Tuning a nanobody against a Deinococcus XRE family regulator

The starting design was a nanobody set against an XRE family transcriptional regulator from Deinococcus. Its CDR1 loop lay along the target's C-terminal stretch, CDR2 touched the same stretch, and CDR3 reached across to a neighboring helix and loop.

Target sequence, possibly one domain of the protein: MLIRIARRSVHGYRDRVRKQPDRIYEGRKPQPLGARTGRKNLTGPQLRQARLERQPQWSLEELSQALLRTANIELSESALSKIENGQRSVYDYELQAFAMTLDVSLDWLVNGEHLP

Starting nanobody: QVQLVESGGGLVQAGDSLRLSCAASGRTSSLAIMGWFRQAPGKERERVASISIFLGKTDYADSVKGRFTISRDNAKRTLYLQMNTLKPEDTAVYYCAASPTRKWSYWGQGTQVTVSS

Structure prediction before any mutation:
């Protein structure tokens, strides 16, 4: 029994595991409260605020490098820009990386300052 | 959404010790850092000490290193500043501060500390 194609199957397997079937689920899923405004995440505005409040202020490139160093997460400047602008969803482990790297709470990172 | 209330200020003599307390209430789970600032008449407000909530990392102004100690009681949501070997130069209004980020956003009303010769 020869499963040498595991690498190519791993590539296809990787696509299935990492790839969301956009057409099947995005058009029919209940959306989070933030997504009802056309945003795909809750954390973008807080991420941007925390980055810009560093002294000296961090660029998106500096945040990208800090995430790699601190949390071993690869997020490009383009991906971070989309996250900040609400154009990309955020995984829970990415939220943890943001909190650790920027030294902010998960509570604030998700909810901002407007919780009762 | 966070309220800070200082206590423990007063009039003391040079060389005395004093402990300031700051009770925090409200949505304290959003905070990342707490600290103490002071402002003497005619001077700008300056940071005295700070403490990171998650790591417990402290930082002190040079003028108070070795004399002041910042600490926090998580169970009571209370920040402390132990001030030893007080000098007349330490006379100021002391403010408790807290923030969810690097920009200090929550401030107490302040407590007066006066150190006489």
């Amino acid at each position: 029994m020869l499963i040498r194609i595991a690498r190519r199957s791993v590539h296809g397997y990787r696509d299935r595991v990492r790839k969301q079937p956009d057409r099947i689920y995005e058009g029919r899923k209940p959306q989070p409260l933030g997504a009802r405004t056309g945003r795909k995440n809750l954390t973008g505005p807080q991420l941007r605020q925390a980055r810009l409040e560093r002294q000296p202020q961090w660029s998106l490139e500096e945040l990208s490098q800090a995430l790699l160093r601190t949390a071993n997460i690869e997020l490009s400047e383009s991906a971070l820009s989309k996250i900040e602008n609400g154009q990309r969803s955020v995984y829970d482990y990415e939220l943890q990386a943001f909190a650790m790297t920027l030294d902010v709470s998960l509570d604030w990172l998700v909810n901002g300052e407007h919780l009762p | 959404q966070v309220q800070l209330v200082e206590s423990g200020g007063g009039l003391v003599q040079a060389g005395d010790s004093l402990r300031l307390s700051c009770a925090a209430s409200g949505r304290t789970s959003s905070l990342a850092i707490m600290g103490w600032f002071r402002q003497a008449p005619g001077k700008e407000r300056e940071r005295v000490a700070s403490i990171s909530i998650f790591l417990g990392k402290t930082d002190y102004a040079d003028s108070v290193k070795g004399r002041f100690t910042i600490s926090r009681d998580n169970a009571k949501r209370t920040l402390y500043l132990q001030m030893n070997t007080l000098k007349p130069e330490d006379t100021a209004v002391y403010y408790c501060a807290a923030s969810p980020t690097r920009k200090w956003s929550y401030w107490g009303q302040g407590t007066q500390v006066t150190v006489s010769s």

Numbering runs sequentially along each chain, not by an antibody scheme. Every structure and outcome here was computed, and none was measured.

The first design swapped the binder's Thr101 to Ser in CDR3. The threonine hydrogen-bonded to the target's Glu53 and packed against its Trp108. The complex was predicted to form less readily, and no reliable pose emerged. Serine keeps the hydroxyl but lacks the methyl, so that small packing surface probably mattered.

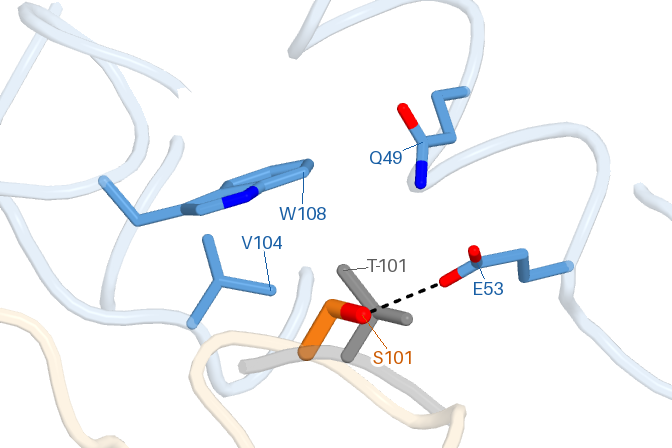
Thr101 to Ser near the target's Glu53 and Trp108, with the old side chain gray, the new one orange and target residues blue. Only one of the repeated predictions is pictured each time, with dashes for its possible hydrogen bonds; some don't hold up in repeat predictions, and the text doesn't count them.

Next came Ala32 to Asp in CDR1, where the alanine only grazed the target's Asp103 and Val104. Predicted binding was far weaker than the start's, with no dependable placement. A carboxylate was probably both too large and too close to the target's own negative charge.

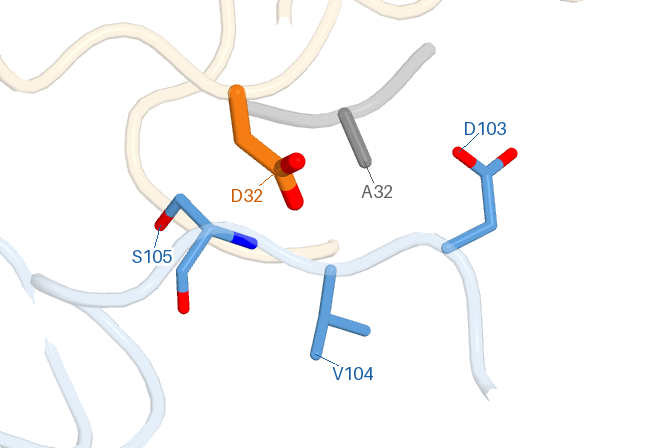
Ala32 to Asp beside the target's Asp103 and Val104.

In CDR2, Phe54 rested against the target's Ser105, and Phe54 to Gly removed its side chain altogether. The swap was a predicted downgrade, and the pose became uncertain. Glycine gives up the ring's surface and loosens the backbone, either of which could have been responsible.

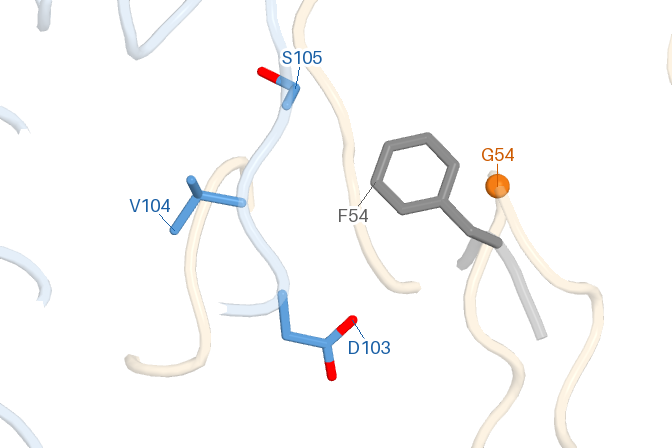
Phe54 to Gly near the target's Ser105.

Ser30 to Val changed a CDR1 residue whose backbone hydrogen-bonded to the target's Ser105. With valine in place, the binder was predicted to outperform the start, and it became the best design so far. The backbone bond survived, while the side chain now packed on the target's Asp107 and Trp108, suggesting that a nonpolar branch suited the tryptophan. Elsewhere, the binder's Tyr106 gained a hydrogen bond to the target's Glu113, and its Lys103 lost contact with the target's Glu53.

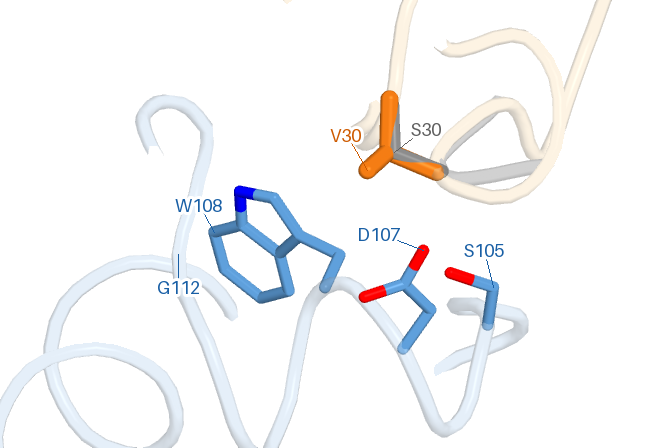
Ser30 to Val among the target's Ser105, Asp107 and Trp108.

On that background came Ile33 to His, at a CDR1 position with no consistent target contact. The modelled binder grew stickier, and this swap was kept too. Histidine packed on the target's Asp103 and hydrogen-bonded to its backbone, so the polar ring seemed to supply an anchor that isoleucine could not. The binder's Ala32 settled against the target's Val104 and its Lys103 regained Glu53, though Val30 slipped off the target's Asp107.

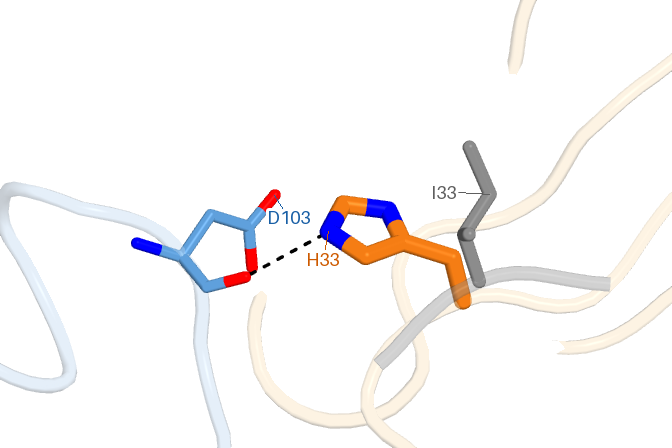
Ile33 to His beside the target's Asp103.

Pro100 to Val replaced a CDR3 proline that leaned on the target's Trp108. The complex was expected to form about as readily, and proline stayed. Valine touched both Trp108 and Glu113 on the target, but other contacts shuffled: the binder's Phe54 gained the target's Ala99, while Val30 and Ala32 lost their packing on Trp108 and Val104. Gains and losses may have cancelled.

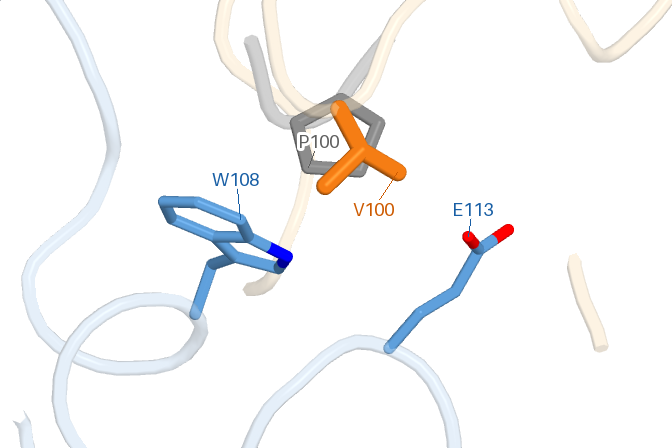
Pro100 to Val near the target's Trp108 and Glu113.

His33 to Lys put a positive charge in place of the ring that held the target's Asp103. Computed binding fell far below that of the best design so far. Lysine made no lasting contact, and the binder's Leu55 also lost its packing on Asp103. An opposite charge was apparently no substitute for a ring that fitted against the backbone.

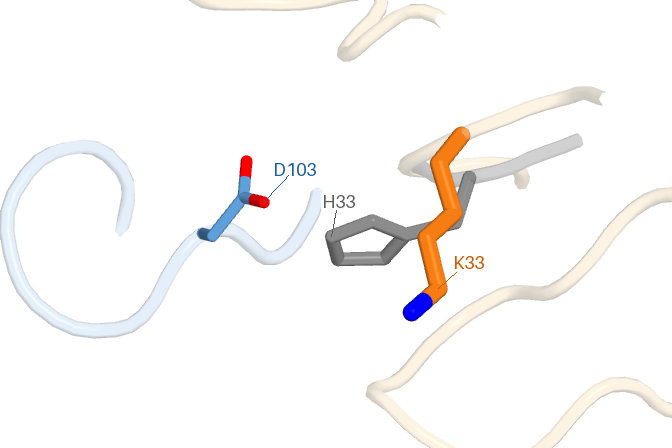
His33 to Lys near the target's Asp103.

Arg102 to Glu reversed a charge in CDR3. The arginine packed on the target's Arg54, bringing two positive groups together. This was a predicted upgrade, and it joined Val30 and His33 in the best design so far. Glutamate kept the packing, formed a salt bridge with Arg54 and hydrogen-bonded to the backbone of the target's Gln55. The binder's Thr101 also picked up the target's Ala50. Turning repulsion into attraction was the likely reason.

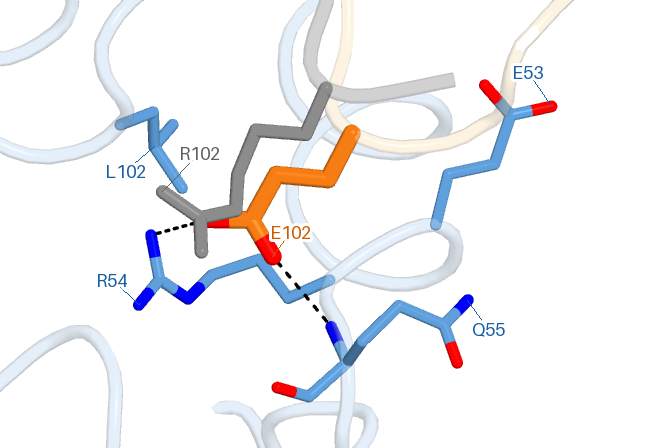
Arg102 to Glu near the target's Arg54 and Gln55.

His33 to Ile then restored the original residue where histidine packed and hydrogen-bonded at the target's Asp103. This design was predicted to underperform the best design so far by a wide margin, and it had no trustworthy pose. Isoleucine's side chain cannot hydrogen-bond, which fitted the earlier reading of histidine as an anchor.

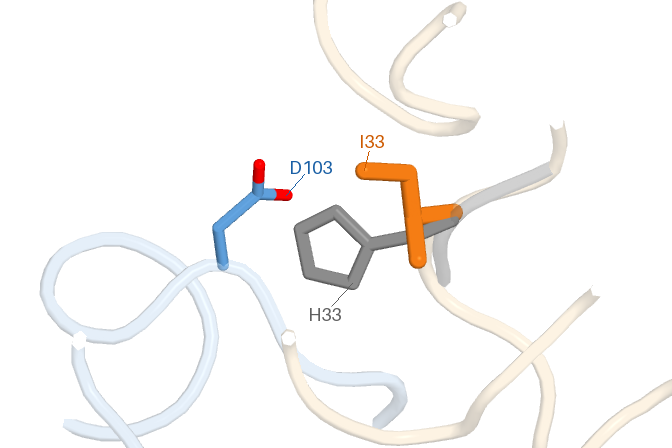
His33 to Ile near the target's Asp103, with the variant overlaid on the earlier design's pose.

Leu55 to Tyr enlarged a CDR2 residue that packed on the target's Asp103. The modelled binder became much less sticky and could not be placed with confidence. A longer, rigid ring may not have fitted where leucine did.

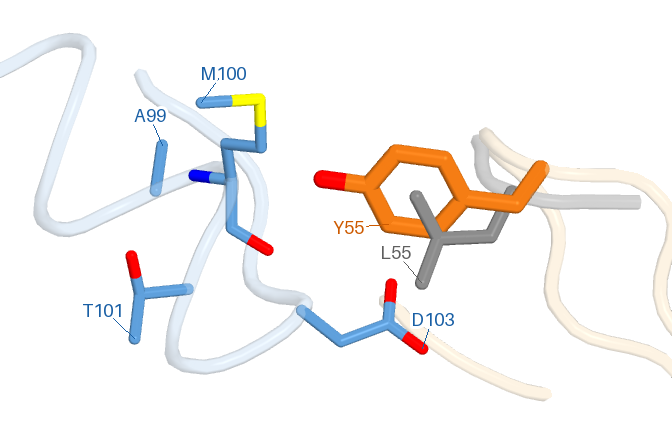
Leu55 to Tyr near the target's Ala99 and Asp103, overlaid on the earlier pose.

Phe54 to Ser offered a small polar group in place of the ring lying on the target's Ser105. The complex was predicted to form far less readily, with no settled pose. Since glycine had also fared poorly, the missing bulk looked like the common cause.

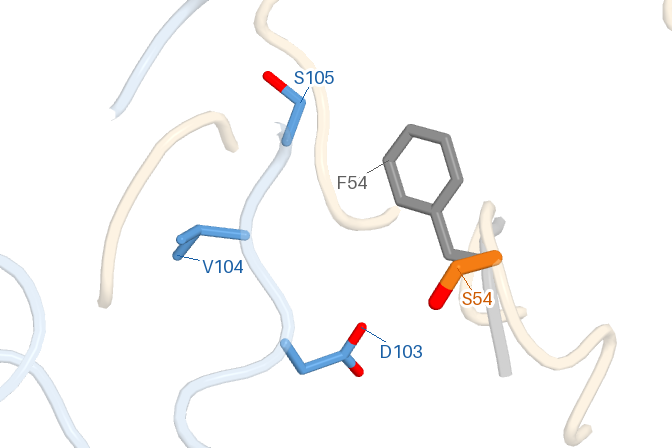
Phe54 to Ser near the target's Ser105, overlaid on the earlier pose.

Ser52 to His altered a CDR2 serine that by now hydrogen-bonded to the target's Asp103. Expected binding was much weaker, and the arrangement was unresolved. With the binder's His33 and Leu55 already gathered around that aspartate, there was probably no room for another ring.

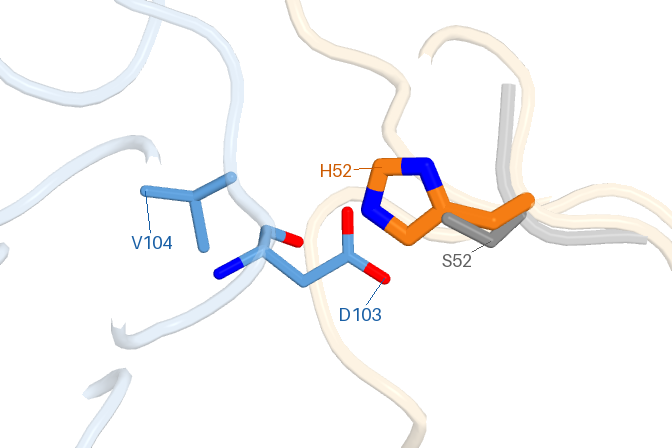
Ser52 to His near the target's Asp103 and Val104, overlaid on the earlier pose.

Pro100 to Val was tried again, now alongside Glu102 and with the proline touching both Trp108 and Glu113 of the target. This time it was a large predicted downgrade, without a credible pose. The contacts did not explain the difference. Perhaps the loop needed proline's stiffness once Glu102 was engaged; in any case, a neutral result did not carry over between backgrounds.

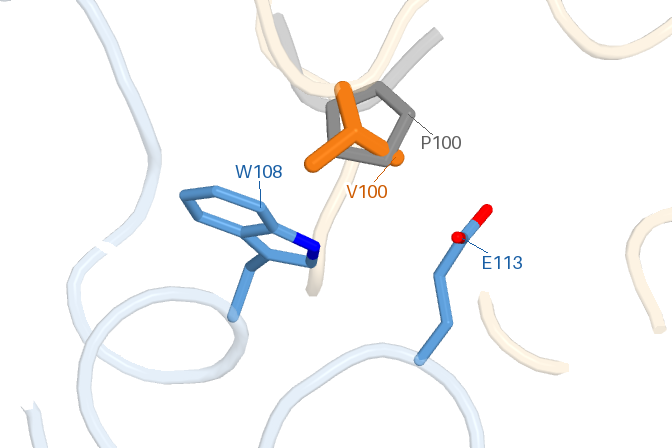
Pro100 to Val near the target's Trp108 and Glu113, overlaid on the earlier pose.

Pro100 to Ser put a polar residue at the same contact with the target's Trp108 and Glu113. The binder was predicted to fall well short of the best design so far, and its position was unclear. Serine offers less nonpolar surface and, like valine, lacks the ring that may have held this version of CDR3 in shape.

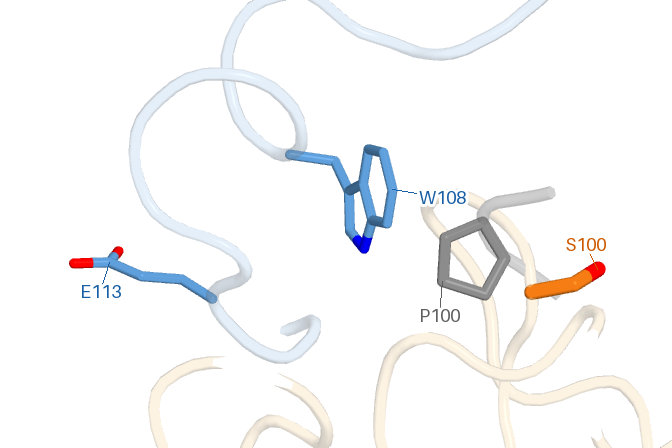
Pro100 to Ser near the target's Trp108 and Glu113.

Val30 to Thr exchanged one methyl for a hydroxyl, at the residue that packed on the target's Trp108 and bonded through its backbone to Ser105. The binder came out far less sticky in the prediction, with no firm pose. Threonine nearly matches valine in shape, so, as with the original serine, polarity was the likely drawback.

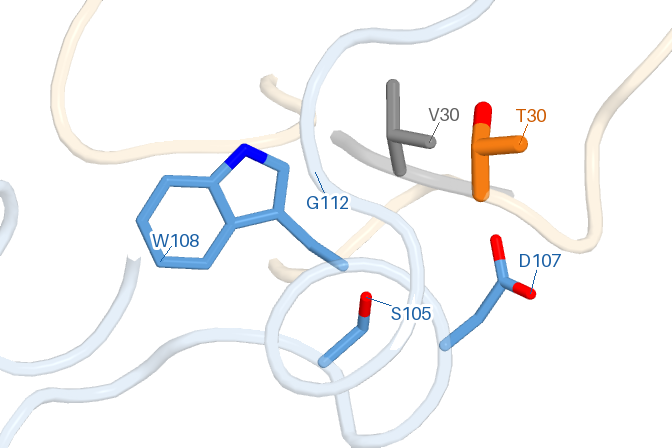
Val30 to Thr among the target's Ser105, Asp107 and Trp108.

Ala32 to Leu added nonpolar bulk where the alanine had come to rest on the target's Val104. The complex was expected to form much less readily, and no convincing pose appeared. Taken with the aspartate result, this suggested a space too tight for larger side chains, charged or not.

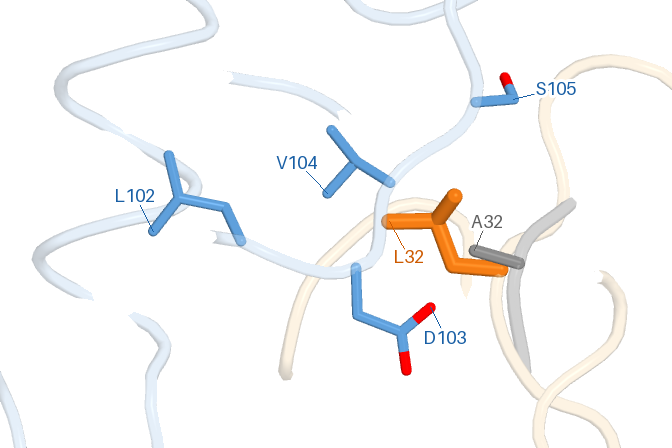
Ala32 to Leu near the target's Asp103 and Val104, overlaid on the earlier pose.

Thr101 to Lys replaced a residue that packed on the target's Ala50 and Trp108 and hydrogen-bonded to its Glu53. Predicted binding was far weaker than for the best design so far. Lysine did form a salt bridge with Glu53 and still touched Trp108, but it lost Ala50. The binder's Glu102 also lost its bond to the target's Gln55, and its Lys103 and Tyr106 lost packing. The long side chain seemed to buy one ion pair at its neighbors' expense.

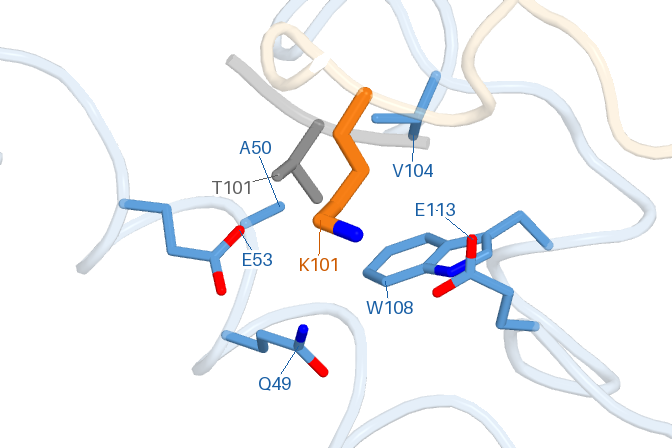
Thr101 to Lys among the target's Ala50, Glu53 and Trp108.

Leu31 to Arg changed a CDR1 residue that just brushed the target's Ser105. It was a steep predicted downgrade. Arginine found no steady partner, and although the binder's Ser29 gained contact with the target's Trp108, it lost its backbone bond to Ser105, while Val30 came off Trp108. Leucine may have been supporting the loop's shape.

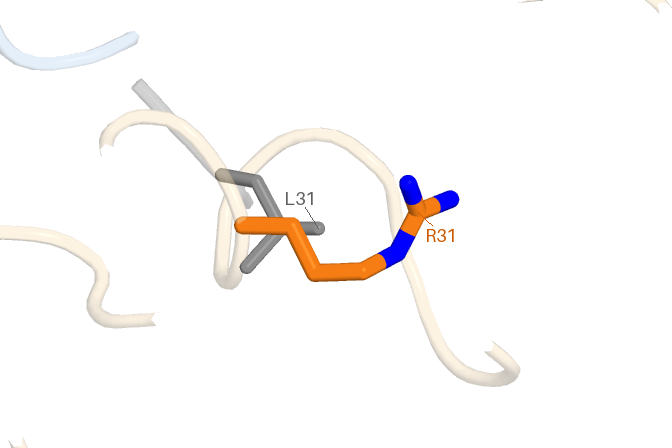
Leu31 to Arg, with no target residue near enough to draw.

The best design overall carried Ser30 to Val, Ile33 to His and Arg102 to Glu. It was predicted to bind far better than the start, with a confidently modelled interface.

Final nanobody: QVQLVESGGGLVQAGDSLRLSCAASGRTSVLAHMGWFRQAPGKERERVASISIFLGKTDYADSVKGRFTISRDNAKRTLYLQMNTLKPEDTAVYYCAASPTEKWSYWGQGTQVTVSS

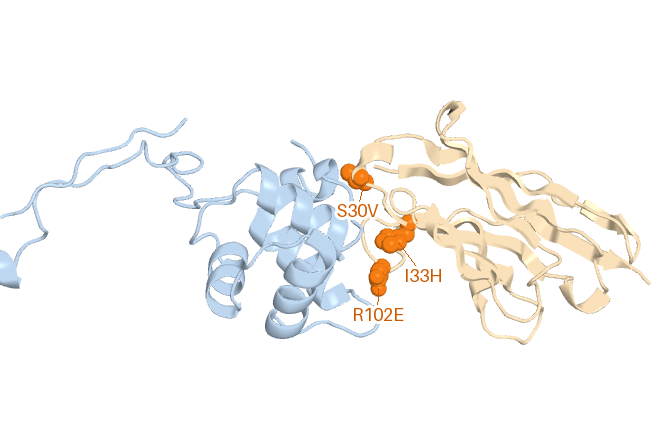
The final complex, with the target pale blue, the binder pale orange and the changed side chains as orange spheres.

For this target, the predictions favored a close fit along its Asp103 to Trp108 stretch. Around the target's Asp103, they preferred histidine at binder position 33, a small hydrogen-bonding serine at 52 and leucine at 55. The target's Val104 suited a tiny alanine at 32, and its Ser105 took the bulk of Phe54 and backbone bonds from binder positions 29 and 30. Its Trp108 favored compact nonpolar surfaces from Val30, Pro100 and Thr101, whose hydroxyl also reached the target's Glu53. The target's Arg54 called for an acidic partner at 102. The binder's Arg27 paired with the target's Asp107 in both the starting and final designs, though it was never varied.

The predictions argued against enlarging binder positions 32, 52 or 55, shrinking Phe54, making 30 or 100 polar, or replacing Leu31 with arginine just because it made little contact. They also discouraged adding lysine simply because a target acid lay nearby. The charge swap they rewarded removed an existing repulsion and kept the packing around it.